Nanobody design against Peptidase M15A from Eubacteriales

The target, Peptidase M15A: MYMLEKDVKLSANFCVSEFACKGGGGRVLFDMELVRRLQGLRDYFKRPIVITSGYRTRSYNDMVGGAENSQHIYGRAADIKVVGIGSDKIAAAAIRLGFRGVGIYENFVHVDVRKSLVNRLGRAYDIWRA

The starting nanobody (both chains numbered sequentially): QVQLQESGGGLVQPGGSLRLSCAASGDFFSIYDVGWYRQAPGHQRELVAVKVTEFIEVYTESVKGRFTISRDNARKMVYLQMNSLKPEDTAVYYCNAERPGSSGYGGGSKTYWGQGTQVTVSS

Folding the sequences together gives this model.
């Protein structure tokens, strides 16, 4: 577990610490597909992406009211903001760029690379509005 | 449930400073992400600052180097220190608290707003 030294870059614009669990003592887990697709969004928008929640320990996920099988627990999800870009536009781009779970919230978007490749409606992604 | 109340707005000359405060009430304040947004007449509400971690804050480009967000979990307070104010900073400023979203279908997130405090930067 890397907790104290220089932050390690995972892509041109994302570092390990950005995915660390809040309140988890610096614990971090990330799927490289998530990182690659986030870099794709960064390149598409040409604006900073703020990760407000990445990996979650099971205890932290419970504390914040996350789903029992939350993709955040597996390091496959991020809650994001893109400065100056509204949630609907972020979500549309996330679907185009291959995210398989997309949740639209008032001030952020949940994106994930869940392992299920086709949802119950035959689509390659799940999308929901909170 | 969280309730938020901003204060500290007012009229100030260009180059001046203001410190906005946001008092929170309710349980579990420390688990909420906190931020400041602003809305000028005829514009959509825009992000000003968000507290990403205890050590990392993110700001919209136009306020970088001039504004500083902070929080005090013990006192349930969020602050925005605003220095070198410009006329384009004139807006209603809103304190925001939001609970991290669920990754699951049907999961919800809770987002709370204050009623806003007016900041006017004018000669």
């Amino acid at each position: 577990m890397y907790m104290l030294e220089k932050d390690v870059k995972l892509s041109a614009n994302f570092c390990v610490s950005e995915f660390a669990c809040k309140g988890g003592g610096g614990r971090v887990l990330f799927d490289m597909e998530l990182v690659r697709r986030l870099q794709g969004l960064r390149d598409y928008f040409k604006r900073p992406i703020v990760i407000t929640s990445g990996y979650r320990t099971r205890s932290y996920n419970d504390m914040v009211g996350g789903a029992e099988n939350s993709q955040h627990i597996y390091g496959r999800a991020a809650d994001i903001k893109v400065v100056g870009i509204g949630s609907d536009k972020i979500a549309a781009a996330a679907i185009r760029l291959g995210f398989r779970g997309v949740g639209i919230y008032e001030n952020f978007v949940h994106v994930d690379v869940r392992k299920s490749l086709v949802n119950r409606l035959g689509r390659a992604y799940d999308i929901w509005r909170a | 449930q969280v309730q938020l109340q901003e204060s500290g707005g007012g009229l100030v000359q260009p180059g001046g400073s203001l410190r906005l405060s946001c008092a929170a009430s309710g349980d579990f304040f420390s688990i909420y992400d906190v931020g400041w947004y602003r809305q000028a007449p005829g514009h959509q509400r825009e992000l000003v600052a968000v507290k990403v971690t205890e050590f990392i804050e993110v700001y919209t480009e136009s306020v970088k180097g001039r504004f500083t967000i902070s929080r005090d979990n013990a006192r349930k307070m969020v602050y925005l220190q605003m220095n070198s104010l410009k006329p384009e900073d004139t807006a209603v400023y809103y304190c925001n608290a939001e609970r991290p979203g669920s990754s699951g279908y049907g999961g919800g997130s809770k987002t709370y707003w204050g009623q806003g405090t007016q900041v006017t930067v004018s000669s």

All structures and all effects of sequence changes were predicted by computation, and none was measured.

The first design combined Ser109His and Thr111His in the binder's CDR3, and computed binding went down. Neither it nor the starting nanobody could be placed reliably on the target, so no contacts explained the loss. The start remained the incumbent.

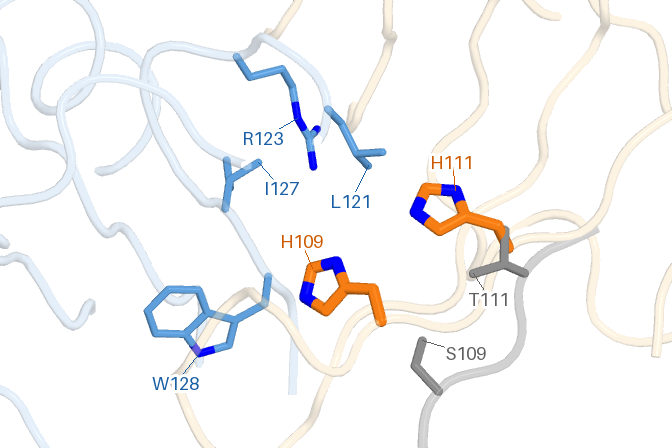
Ser109His and Thr111His near target Leu121, Arg123, Ile127 and Trp128, with old side chains in gray, new ones in orange and the target in blue. Each close-up shows one of several predicted models, with close polar atoms joined by dashes; a bond that most other predictions lack is treated as absent in the text.

Glu98Asp with Gly104Ser, also in CDR3, underperformed in silico. The pair shortened an acid and gave a glycine position a side chain, but the binding mode stayed unresolved and neither could be singled out.

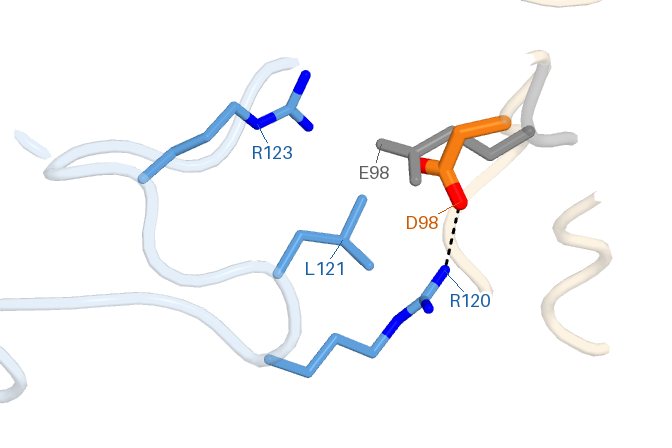
Glu98Asp with target Arg120, Leu121 and Arg123.

Asp33Leu in CDR1 was a predicted loss. It exchanged a charge for a hydrophobic group of similar shape, again without a dependable complex to interpret.

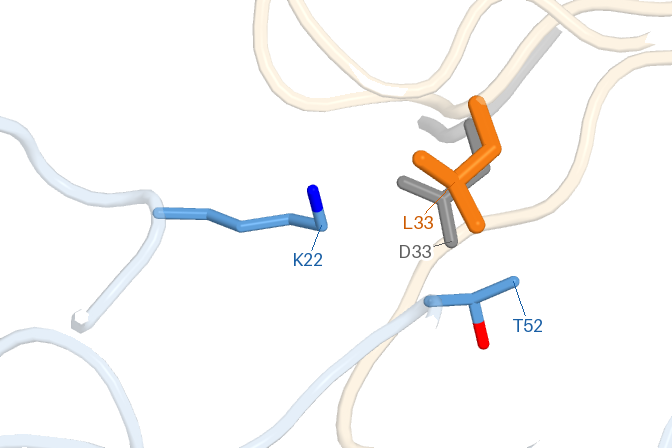
Asp33Leu with target Lys22 and Thr52.

Arg99Val and Gly101Tyr together were predicted to diminish binding. CDR3 gave up a positive charge and gained an aromatic ring, and its contacts remained uncertain.

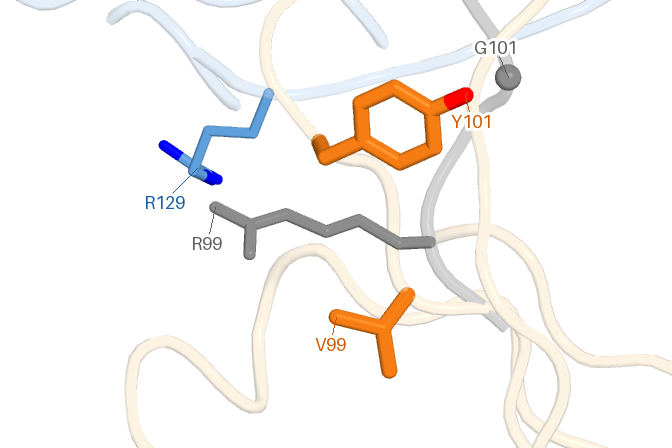
Arg99Val and Gly101Tyr with target Arg129.

The next design joined Phe29Asn and Ser30Gly in CDR1 to Glu57Ser in CDR2, and computed binding fell. No trustworthy placement emerged to show why, and the starting sequence was still the incumbent.

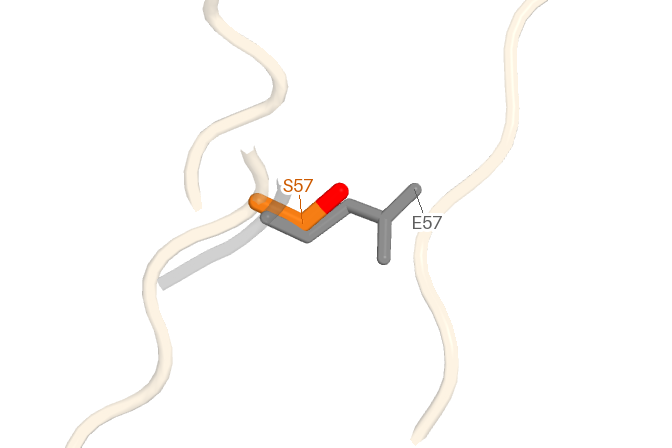
Glu57Ser, with no target residue near enough to draw.

Ser109Gly in CDR3 brought a predicted gain and became the incumbent. The nanobody now had a credible position on the target, with Gly109 just grazing target Tyr105 and Phe108. Such light contact suggested that the benefit came from making room beside these rings or freeing the backbone. The histidine tried here earlier would have offered neither.

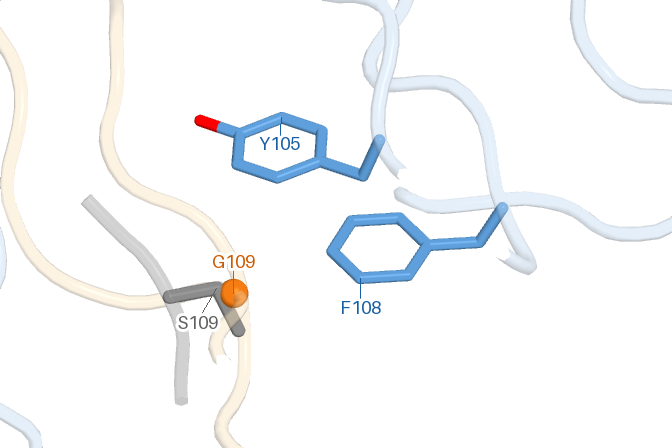
Ser109Gly with target Tyr105 and Phe108.

Ser103Gly, in the same loop, outperformed the incumbent in silico and was kept. The serine had rested against target Ser70 and Gln71, hydrogen bonding to the Gln71 backbone and, through its own backbone, to target Arg114. Glycine only brushed the surrounding target residues, including Ala67, Ser70, His72 and His110. Next door, binder Ser102 gained a backbone-to-backbone hydrogen bond with target Ala67, while backbone bonds from binder Gly101 to target Asp79 and from Ser102 to target Tyr105 disappeared. A more comfortable seating of the loop may have outweighed the lost bonds.

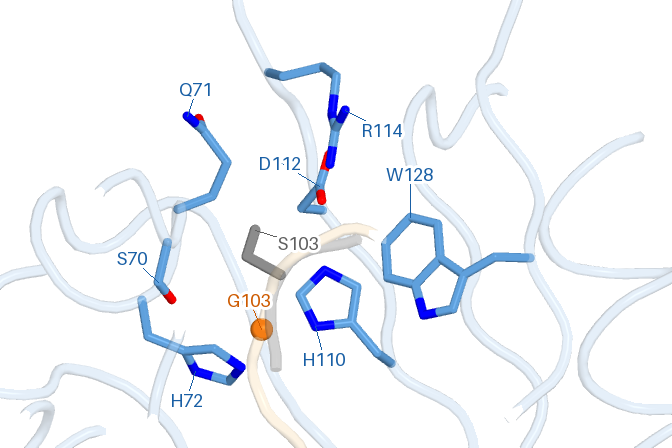
Ser103Gly with target Ser70, Gln71, His72, His110 and Arg114.

Glu98Tyr, Gly101Trp and Gly107Trp in CDR3 sent computed binding sharply down, leaving no reliable complex. In the incumbent, Glu98 formed a salt bridge with target Lys81, hydrogen bonded to Asn107 and lay against Phe108. The backbones of Gly101 and Gly107 bonded to target Arg56 and Tyr105, respectively. Losing the charge pair and crowding the loop were both plausible causes, which this design could not separate.

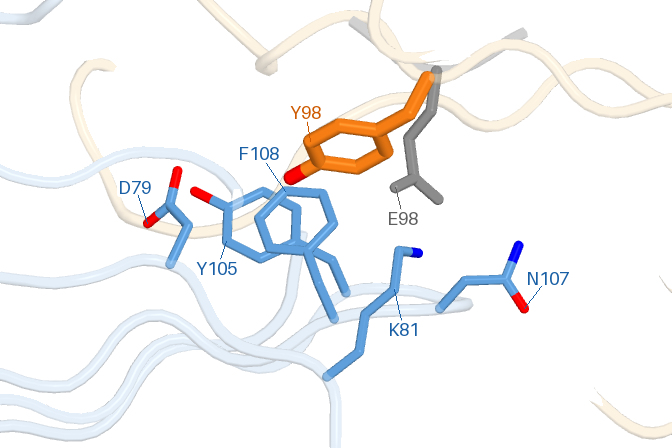
Glu98Tyr overlaid on the earlier pose, with target Lys81, Asn107 and Phe108.

Tyr32Asn in CDR1 produced a large predicted loss. The tyrosine had made no consistent target contact, whereas asparagine touched target Lys22, bonded to it through the backbone, and hydrogen bonded to the backbone of target Thr52. Meanwhile binder Asp33 moved its salt bridge from target Lys22 to Lys81 and settled against Thr52. In CDR3, Gly101 regained its bond to target Asp79 and Gly107 lost its bond to target Tyr105. The new contacts seemed to come at the price of a less favorable overall arrangement.

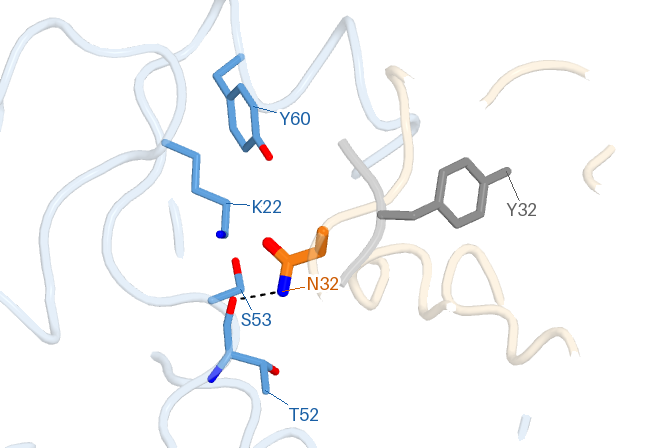
Tyr32Asn with target Lys22, Thr52, Ser53 and Tyr60.

The CDR3 changes Tyr105His, Gly107Tyr and Thr111Ser were predicted to boost binding, and all were carried forward. Like the tyrosine before it, binder His105 hydrogen bonded to target Asp126 and sat against Asp126 and Trp128, a strand surface suited to a polar ring. Tyr107 gave up the glycine's backbone bond to target Tyr105 and found no lasting partner. Ser111 hydrogen bonded to target Asn107, where threonine had only skimmed Glu106 and Asn107. That bond may have helped, though no change was tested alone.

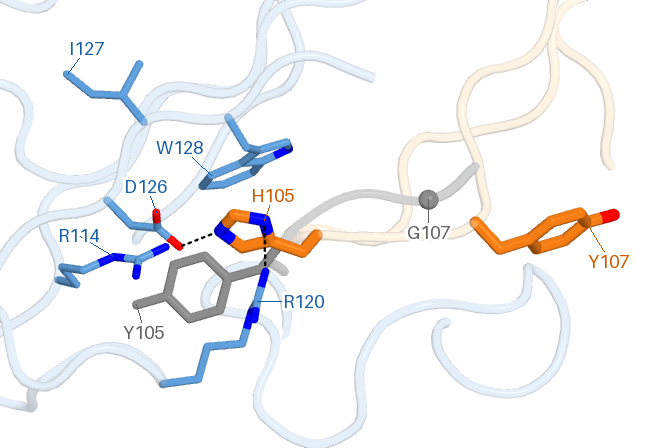
Tyr105His and Gly107Tyr with target Arg114, Arg120, Asp126 and Trp128.

Tyr32Asn was then applied to this new incumbent, and computed binding dropped steeply. The nanobody adopted a different pose, with Asn32 against target Trp128 and Arg129 and bonded to the Arg129 backbone. Both results at this position suggested that Tyr32 supported the preferred arrangement indirectly, perhaps by shaping the binder's loops, despite having no stable target partner.

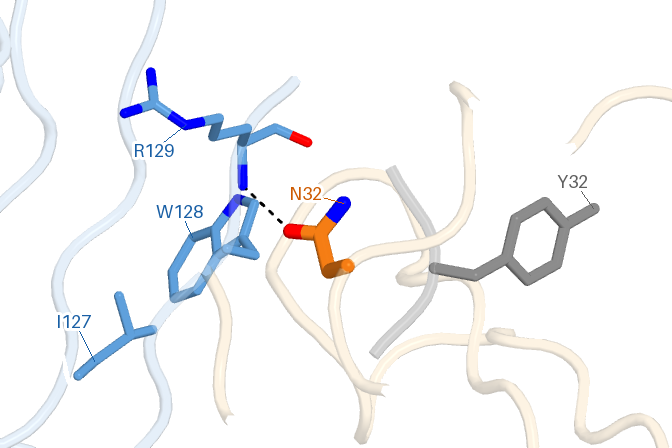
Tyr32Asn with target Ile127, Trp128 and Arg129.

A design with Asp33Ser in CDR1, Thr53Ser in CDR2 and the reversion His105Tyr in CDR3 underperformed badly in silico and could not be placed with confidence. Thr53 had lacked a regular target contact, and tyrosine at 105 had previously engaged target Asp126 and Trp128 much as histidine did. Removal of the Asp33 salt bridge to target Lys22 was therefore the likeliest cause, although it was not isolated.

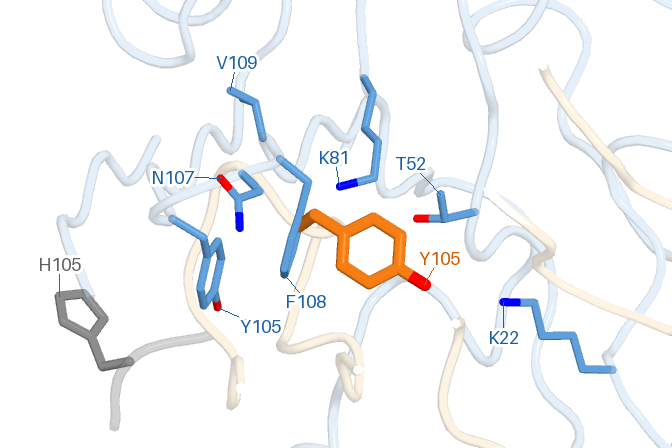
His105Tyr overlaid on the earlier pose, with target Lys81, Tyr105, Asn107 and Phe108.

Pro100Phe in CDR3 was predicted to diminish binding greatly. Proline had nestled against target Val64, on a helix, and the phenylalanine design had no well-defined binding mode. Hydrophobicity alone was apparently insufficient, and the loop probably depended on proline's compact ring or its constrained backbone.

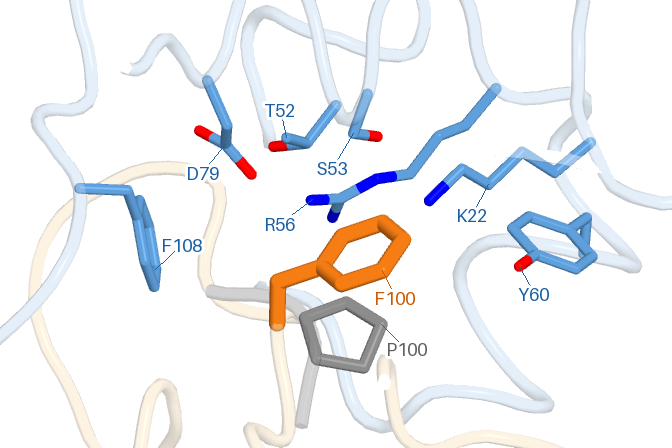
Pro100Phe with target Lys22, Arg56, Tyr60, Asp79 and Phe108.

With Thr53Ser and Val58Ala in CDR2, computed binding went up, and the pair was adopted. Position 53 still had no persistent target contact, and Ala58 leaned on target Val50 as valine had. The addition was binder Val52, now packed against target Thr52. The smaller side chains may have let CDR2 approach this target strand more closely, but their separate contributions were unknown.

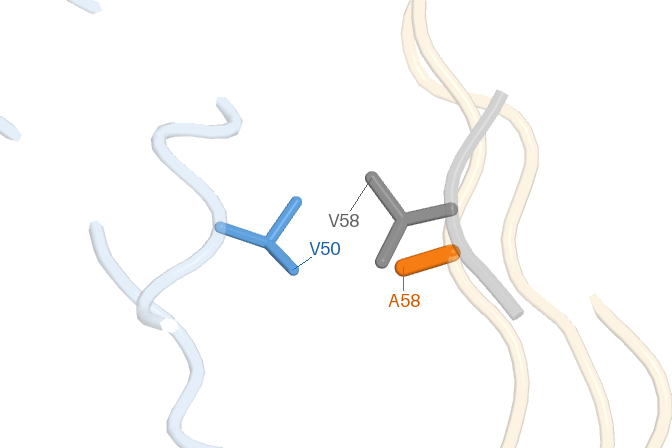
Val58Ala with target Val50.

Gly101Arg in CDR3 gave a heavy predicted loss, with no convincing complex. The glycine backbone had hydrogen bonded to target Arg56, so arginine would have brought both bulk and a like charge there. Since the designs carrying uncharged tyrosine or tryptophan at 101 also lost, albeit alongside other changes, limited space or a need for glycine's flexibility was the more general explanation.

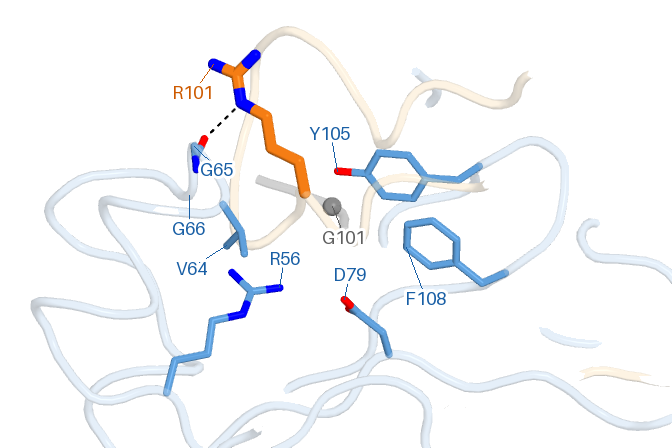
Gly101Arg with target Arg56, Val64, Asp79, Tyr105 and Phe108.

The best design overall carried Thr53Ser, Val58Ala, Ser103Gly, Tyr105His, Gly107Tyr, Ser109Gly and Thr111Ser. It far outperformed the start in silico and had a confidently modelled interface.

Its sequence: QVQLQESGGGLVQPGGSLRLSCAASGDFFSIYDVGWYRQAPGHQRELVAVKVSEFIEAYTESVKGRFTISRDNARKMVYLQMNSLKPEDTAVYYCNAERPGSGGHGYGGKSYWGQGTQVTVSS

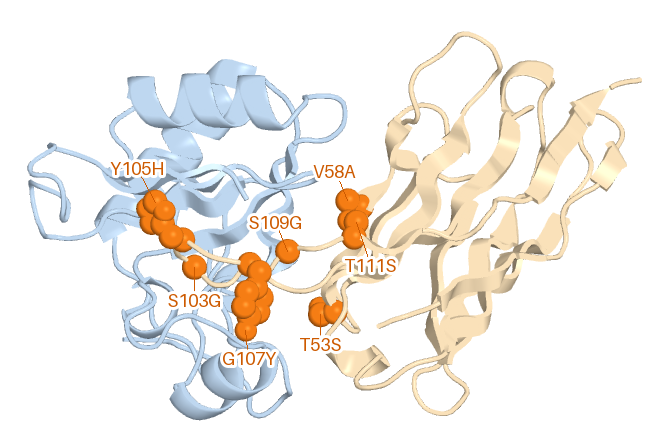
The final complex, with the target in pale blue, the binder in pale orange and side chains that differ from the start as orange spheres.

The predictions favored a CDR3 with glycine at 101, 103 and 109, and with its backbone free to hydrogen bond: binder Gly101 to target Arg56, Ser102 to Ala67, and Gly104 to Trp128. They favored keeping acids at binder positions 33 and 98, opposite target Lys22 and Lys81. A polar ring at 105 suited target Arg120, Asp126 and Trp128, and a small hydroxyl side chain at 111 reached target Asn107. Modest hydrophobic groups completed the interface, with binder Ile31 on target Met63 and Val64, Pro100 on Val64, Val52 on Thr52, and Ala58 on Val50. The predictions argued against bulky residues at 100 or 101, against designs that removed either acid, and against exchanging Tyr32 for asparagine, even when that created new contacts.